Student: Which surface does this nanobody cover on its target, a bacterial transcriptional regulator of the TetR family?

The target sequence is MMIRQMDQEHAKARRKPRSDSVRNRERLLEAATAVFRLGGAHTSLEAVAREAGVGIGTLYRHFPTREALFDAVYRHEVDLLADLARELSTDADPVAALKAWLQANVRLVATKKGMIEGLQLAVVGSSELKAYSYERMVEAIGLLLDRAASAGTIRDDVSPDELLRTLLGIFYSHGPADWQPTALRMVDVFVDGLRKR

The starting nanobody is QVQLVESGGGLVQPGGSLRLSCAASGFIFRFRDMTWVRQAPGKGPEWIATISNDGSTEYDDSTKGRFTISRDNAKNTLYLQMTSLKPEDTALYYCAKTVPFENLEELLNSDYRGPGTQVTVSS

Here is the predicted structure of the unmutated complex.
């Protein structure tokens, strides 16, 4: 039992290091992202375990419920977008950085859609996940928006919350087929609309 | 790391006044709606007031007229001016970033609030 095997240093000398459990969790999250982002008929817990190179029992030990796996994968994807915002915040063109970040959300949305379908979730996302996602996304948007507005290249009367709500509208207002090119084009149009004249 | 630190609490007599401050760091303060919440011993958390990034305010009915929320975006500071204090105002007062939680217990168990400042109203 992995949780019960919290190490007592010398009594556990012959067992695998705790870093193996951490590595397994990371592999499972990466595998789940890869499997669910593609979507379609091959999205299953068995496919995730196979992609990660672990047994299905190991998957269940790390993620006891489908909701726990959803929350962990979604949180992982949100963290990647937050990291990307920090990387883009040093770009020479603040408006291009904001647009690139908004368009990168296609990955999060694709993964989320794949998980909803593949895990057959009745309730999508915990209250805690929603708060976490909101905070990280508003912070990321704020970083890029503040930079572009301070440079005088975009208007300063749009808040991160308003921008986040617009982004959600763009990415979630389309049917399952052909949504990505349209969403990316609408982000391009929207960001052009933020430019100071 | 701690992003919010409350101060200005203490012991005060009934009818007295206190001004609570909340110093913010590590995020862009002017972009965030901010909230005061309190919790008295043995009671559930209570929402007091919220101030939006545009300066608009909302108050709980129980403290409306006695408490005033304000912010200074240049100083990254949130304030709660309390007057006409009563023994039932005795509580731990928290400053928080406003996020979508289903209930205040989740907010208080999160990293989105400070450690709180104690206000004690007693003769």
């Amino acid at each position: 039992m992995m949780i019960r095997q919290m190490d007592q240093e010398h009594a556990k000398a012959r067992r695998k290091p705790r870093s193996d459990s951490v590595r397994n969790r990371e592999r499972l999250l990466e595998a789940a992202t890869a499997v669910f982002r593609l979507g379609g008929a091959h999205t299953s817990l068995e496919a995730v375990a196979r992609e990660a190179g672990v047994g299905i029992g190991t998957l269940y030990r790390h993620f006891p419920t489908r909701e726990a796996l959803f929350d962990a994968v979604y949180r992982h994807e949100v963290d990647l977008l937050a990291d990307l915002a920090r990387e883009l915040s040093t770009d020479a063109d603040p408006v291009a950085a904001l647009k690139a970040w908004l368009q990168a959300n296609v990955r999060l949305v694709a993964t989320k859609k794949g998980m909803i379908e593949g895990l057959q979730l009745a309730v999508v996302g915990s209250s805690e996940l929603k708060a976490y996602s909101y905070e990280r996304m508003v912070e990321a948007i704020g970083l890029l928006l503040d930079r572009a507005a301070s440079a005088g290249t975009i208007r300063d009367d749009v808040s991160p919350d308003e921008l986040l709500r617009t982004l959600l509208g763009i990415f979630y207002s389309h049917g399952p087929a052909d949504w990505q090119p349209t969403a990316l084009r609408m982000v391009d149009v929207f960001v052009d609309g933020l430019r100071k004249r | 790391q701690v992003q919010l630190v409350e101060s200005g609490g203490g012991l005060v007599q009934p009818g007295g006044s206190l001004r609570l401050s909340c110093a913010a760091s590590g995020f862009i303060f002017r972009f965030r709606d901010m909230t005061w919440v309190r919790q008295a011993p043995g009671k559930g958390p209570e929402w007091i007031a919220t101030i939006s990034n545009d300066g608009s305010t909302e108050y709980d009915d129980s403290t409306k007229g006695r408490f005033t929320i304000s912010r200074d975006n240049a100083k990254n500071t949130l304030y709660l001016q309390m007057t006409s204090l009563k023994p039932e105002d005795t509580a731990l007062y928290y400053c928080a970033k406003t996020v979508p939680f289903e209930n205040l217990e989740e907010l208080l168990n999160s990293d989105y609030r400070g450690p709180g400042t104690q206000v004690t109203v007693s003769s």

Tutor: It lies along a helical stretch of the target from S127 to D146 and reaches across to P160. That surface mixes places for nonpolar packing, such as A131, Y134 and V138, with the acidic E135 and D146. All the structures and rankings here are computed predictions, not measurements. Numbering runs sequentially along each chain rather than by an antibody scheme, and every residue we discuss from 127 upward is the target's; the others are the binder's. Each candidate is built on, and compared with, the best design so far, called the baseline.

Student: What does N53W in CDR2 do?

Tutor: It ranks far higher. The binder's N53 only grazes the target's S159, whereas W53 lies against D157, V158 and S159, and the binder shifts its position. The broad indole ring probably covers a target loop that asparagine can hardly reach. This candidate becomes the baseline.

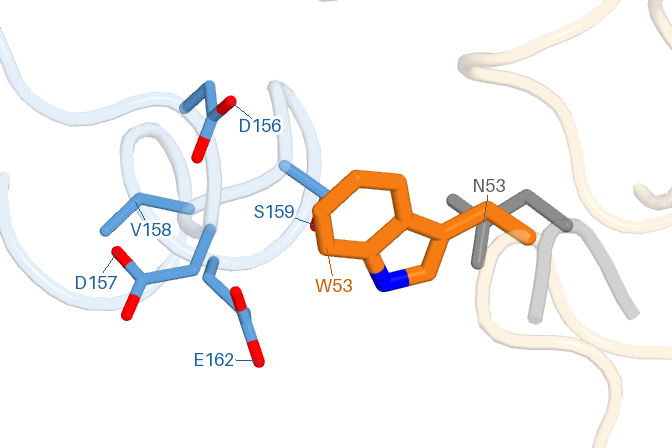
N53W is shown with the old side chain in gray, the new one in orange, and target residues D156, D157, V158, S159 and E162 in blue. Here and below, any dashes link polar atoms that lie close in one sampled model; the discussion ignores those that don't recur across predictions.

Student: And N109R in CDR3?

Tutor: The ranking is about level. The pose moves, but neither asparagine nor arginine keeps a stable contact with the target, so the added charge apparently finds no partner. The baseline stays.

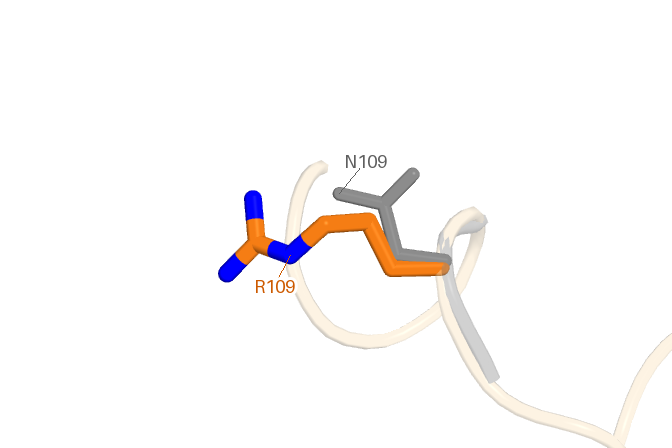
N109R is shown with no target residue near enough to draw.

Student: How does V99Y in CDR3 fare?

Tutor: It ranks far lower. V99 rests against the target's A131, and with tyrosine there the binder can no longer be placed reliably. The likely reading is that a space suited to a compact side chain cannot take a large ring. Valine stays.

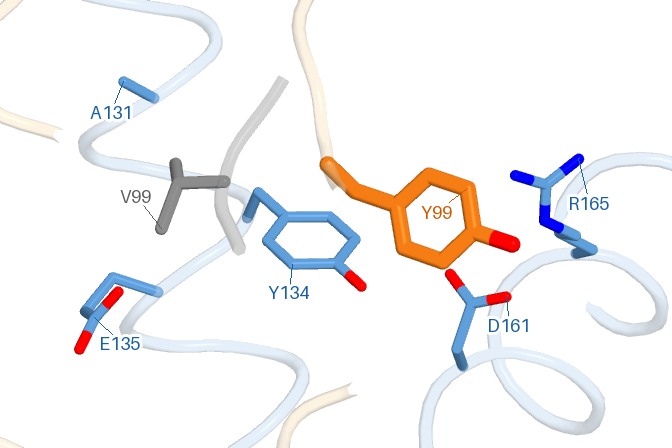
V99Y is shown among target residues including A131, Y134 and E135.

Student: What about R32M in CDR1?

Tutor: This candidate also ranks far lower. R32 forms a salt bridge with the target's E135 and leans on V138. Methionine still touches E135 but has no charge to pair with it. As the binder shifts, it picks up contacts such as I28 with the target's L143, while F31 loses L145 and W53 loses D157. The salt bridge seems to help position the wider interface, and R32 is kept.

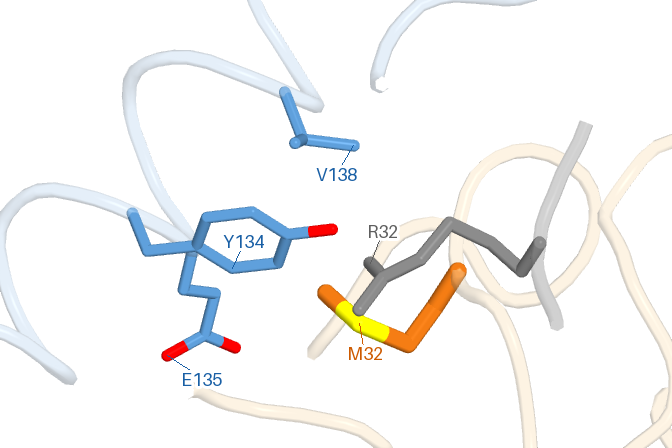
R32M is shown beside target residues Y134, E135 and V138.

Student: Where does Y112R in CDR3 land?

Tutor: About even with the baseline, so it is not adopted. Both side chains sit against the target's E135, and arginine forms no salt bridge despite the opposite charge. The pose adjusts, with F101 trading the target's A131 for K130 and Y134, and E102 leaving S127. Putting a base near an acid does not guarantee a gain.

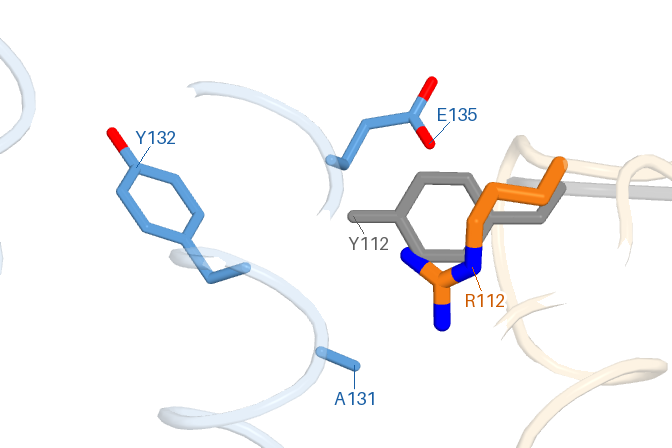
Y112R is shown with target residues A131, Y132 and E135.

Student: What happens with R30H+T98V, in CDR1 and CDR3?

Tutor: The pair ranks higher, and both substitutions join the baseline. H30 makes a hydrogen bond to the target's D146 where R30 makes a salt bridge, while position 98 only brushes Y134 as either residue. The binder resettles, so I28 leaves D146 for the target's E139 and L143 and adds a backbone hydrogen bond to E139; E102 loses S127. The new seating of I28 may explain the gain, but neither substitution can be credited alone.

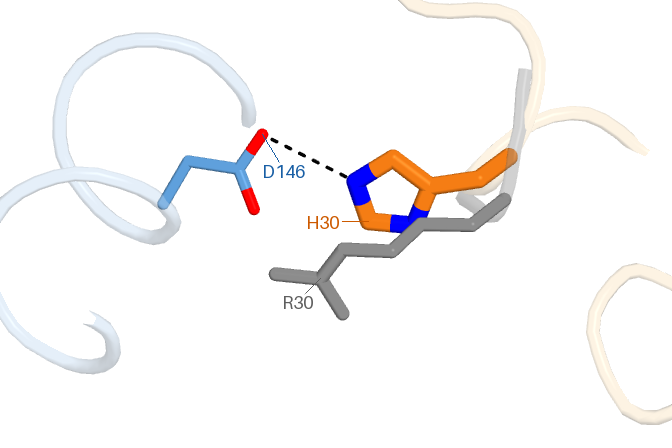
R30H is shown next to target residue D146.

Student: And F31H+F101T, again in CDR1 and CDR3?

Tutor: That ranks far lower and is dropped. In the baseline, F31 nestles among the target's G142, L145, D146, S159 and P160, while F101 covers S127 and A131. The candidate has no dependable predicted arrangement. Replacing both phenyl rings with smaller, more polar groups probably costs nonpolar packing, though their shares cannot be separated.

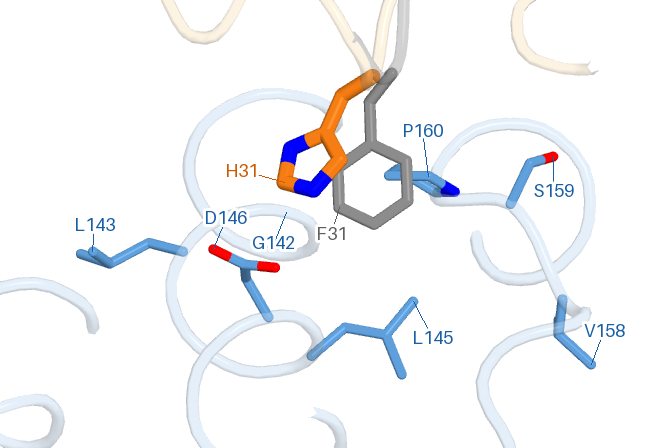
F31H is shown among target residues including G142, L145, D146, S159 and P160.

Student: How about P100M in CDR3?

Tutor: It ranks far lower, so proline stays. Both residues press against the target's Y134, and the contacts do not explain the drop. One possibility is that proline's ring, which restricts the backbone, holds CDR3 in a useful shape.

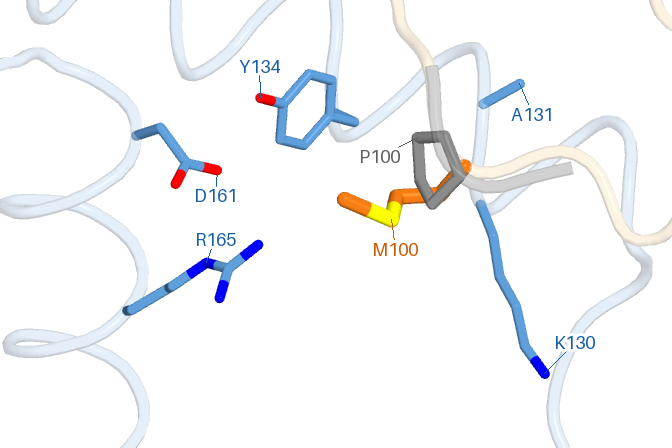
P100M is shown with target residues including K130, A131 and Y134.

Student: What does F31R do?

Tutor: It ranks lower. Arginine gains a salt bridge to the target's D146 and still touches L145 and P160, but it gives up G142 and S159, and F101 loses S127. A new charge pair apparently does not repay the loss of a flat, nonpolar ring at this spot. The baseline keeps F31.

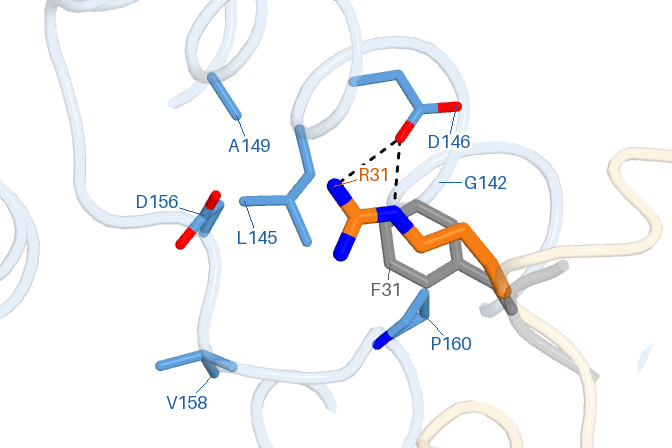
F31R is shown near target residues including G142, L145, D146 and P160.

Student: And F31Y+Y112T?

Tutor: Together they rank far lower, and neither is kept. Y31 hydrogen bonds to the target's D146 but loses L145 and S159. T112 retains A131 but no longer reaches E135. Although F101 gains the target's K130, I28 parts from E139 and L143, backbone hydrogen bond included. The extra hydroxyl may displace CDR1, but the shorter side chain at 112 could also be responsible.

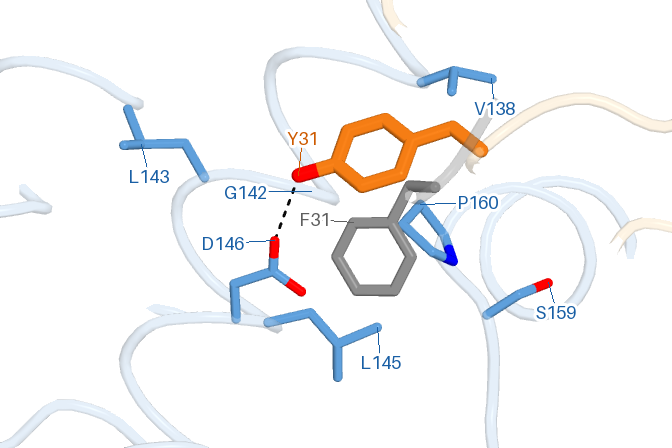
F31Y is shown with target residues including G142, L145, D146 and P160.

Student: What comes of E102L in CDR3?

Tutor: It ranks higher and enters the baseline. E102 has no settled contact, whereas leucine lies against the target's S127 and A131. Its neighbor F101 moves off those residues onto K130 and Y134, and K97 loses some packing against E135. Leucine plausibly suits this patch of small side chains because it can cover them without the cost of burying a charge.

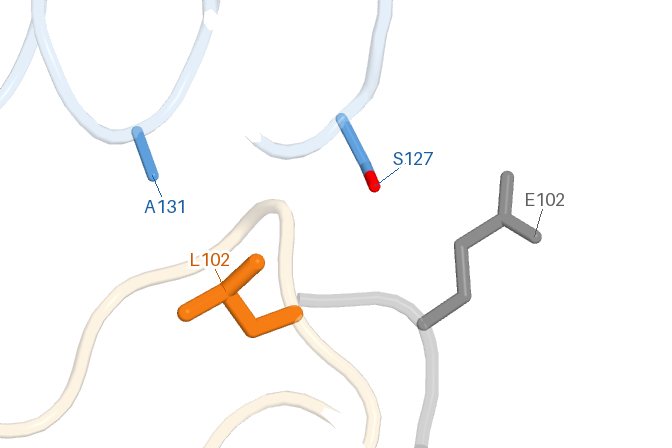
E102L is shown by target residues S127 and A131, with the old binder overlaid on the new pose.

Student: How does N109R fare on this baseline?

Tutor: Again the ranking hardly moves. Neither residue engages the target in a lasting way, so N109 remains.

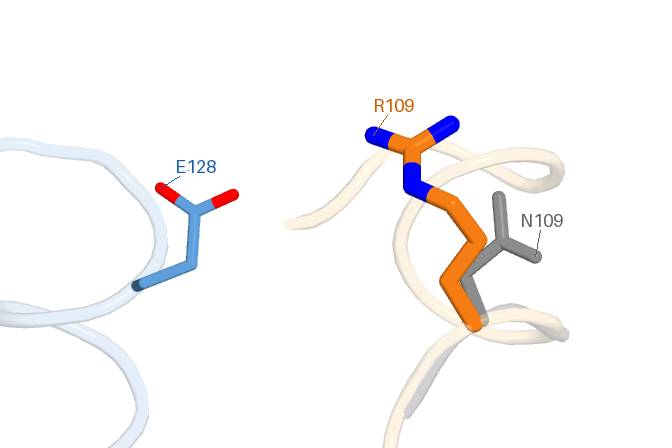
N109R is shown near target residue E128.

Student: Where does I28N+F31D, both in CDR1, land?

Tutor: It ranks far lower, leaving the baseline as it is. I28 lies against the target's E139, G142 and L143, with a backbone hydrogen bond to E139, and F31 occupies the adjoining patch around L145, D146 and P160. With both replaced, the prediction cannot settle on where the binder sits. Two short polar side chains probably forfeit that packing, and aspartate may be repelled by D146, but the effects are not separable.

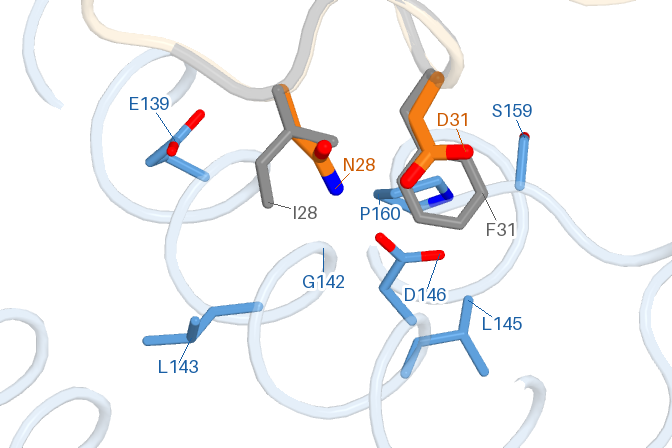
I28N+F31D is shown overlaid on the earlier design's pose, among target residues including E139, G142, L143, L145, D146 and P160.

Student: What about D111P in CDR3?

Tutor: It roughly ties with the baseline and is not carried forward. Neither aspartate nor proline holds a contact with the target, and the loop seems to tolerate both the lost charge and the stiffer backbone.

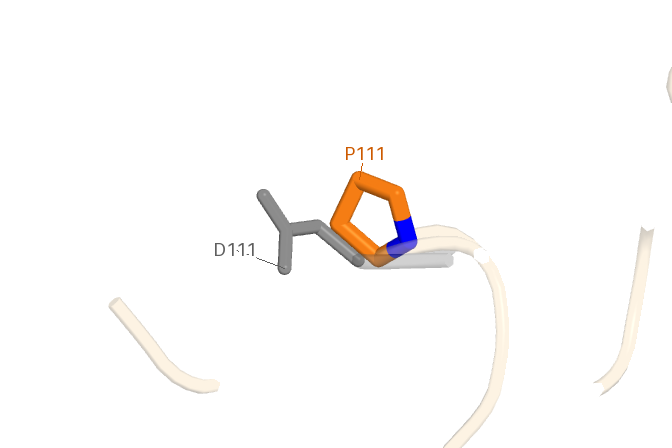
D111P is shown with no target residue within drawing range.

Student: And F27K in CDR1?

Tutor: That candidate ranks lower. F27 only skims the target's E139, and lysine makes no consistent contact. Next door, however, I28 loses its backbone hydrogen bond to E139, while V99 gains a contact with E135. The phenylalanine may support the shape of CDR1, which would let it matter despite touching so little of the target. It stays.

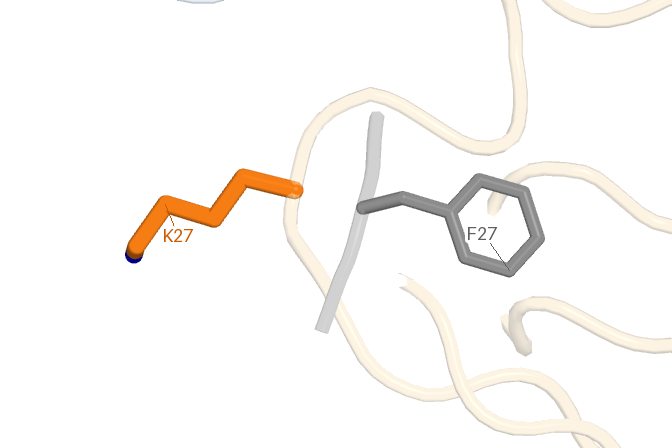
F27K is shown with the old binder overlaid on the new pose and no target residue close enough to draw.

Student: What happens with R32E+L102T?

Tutor: The pair ranks far lower and is set aside. In the baseline, R32 pairs with the target's E135 and touches V138, while L102 covers S127 and A131; the candidate has no reliable placement. Glutamate would put like charges face to face, and threonine offers less nonpolar surface than leucine. Either could contribute, though R32M already suggests that the positive charge matters.

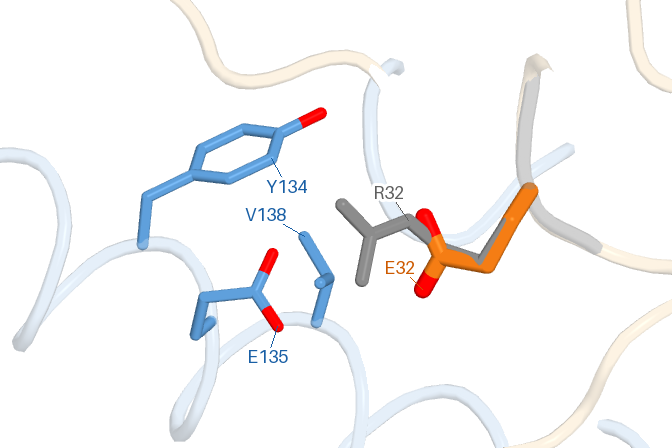
R32E is shown overlaid on the earlier design's pose, beside target residues Y134, E135 and V138.

Student: How does P100L fare?

Tutor: It ranks far lower, and P100 is retained. Proline sits against the target's Y134, whereas the leucine variant yields no trustworthy arrangement. As with methionine, being nonpolar does not seem to be enough; proline's compactness or its hold on the backbone may be what counts.

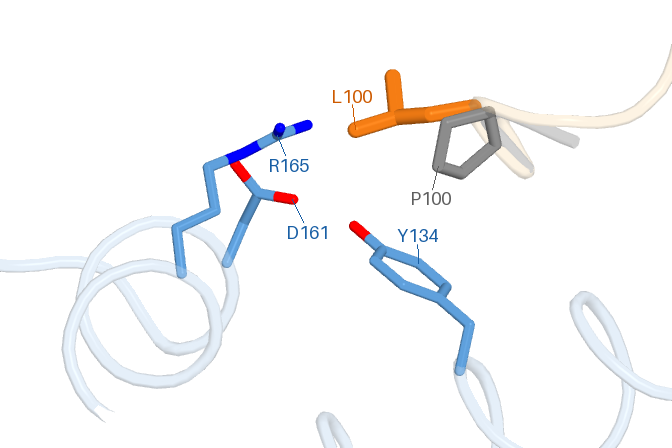
P100L is shown overlaid on the earlier design's pose, with target residues Y134, D161 and R165.

Student: And P100A+F101G?

Tutor: This ranks lower, so neither substitution is kept. Alanine still touches the target's Y134, but where F101 lies against K130 and Y134, glycine only grazes S127 and K130. V99 gains Y134, and I28 loses its backbone hydrogen bond to E139. A looser loop and the missing ring are both plausible causes, and this candidate cannot tell them apart.

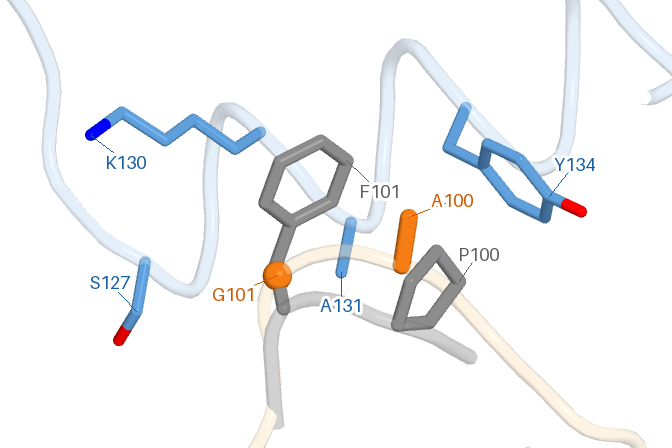
P100A+F101G is shown with target residues S127, K130, A131 and Y134.

Student: Which design ranks highest overall?

Tutor: The one carrying R30H+N53W+T98V+E102L. It ranks far higher than the starting nanobody, and its interface is predicted with confidence.

Its sequence is QVQLVESGGGLVQPGGSLRLSCAASGFIFHFRDMTWVRQAPGKGPEWIATISWDGSTEYDDSTKGRFTISRDNAKNTLYLQMTSLKPEDTALYYCAKVVPFLNLEELLNSDYRGPGTQVTVSS

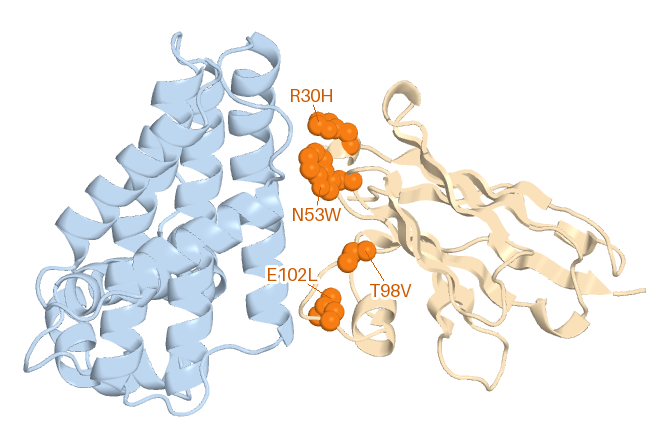
The whole final complex is shown with the target in pale blue, the binder in pale orange, and the side chains that differ from the start as orange spheres.

Student: So what does this target want from a binder?

Tutor: The predictions favor well-fitted nonpolar side chains around a central charge pairing, in which the binder's R32 and K97 form salt bridges with the target's E135. On one side, they favor phenylalanine at 31 among the target's G142, L145 and P160, and a broad ring at 53 over the loop from D157 to S159. I28 lies along the target's E139 and L143, perhaps supported by F27, and H30 hydrogen bonds to D146. On the other side, they favor compact valine at 99 against the target's A131, proline at 100 against Y134, and leucine at 102 over S127 and A131, with F101 covering K130 and Y134.

They argue against removing the positive charge at 32, putting larger residues at 99 or 100, placing lysine at 27, or giving up packing at 31 for a polar contact with the target's D146. The single substitutions at 109, 111 and 112 make little difference. Where a predicted gain can be traced to one substitution, it comes with a hydrophobic side chain reaching target surface that the old residue scarcely touches.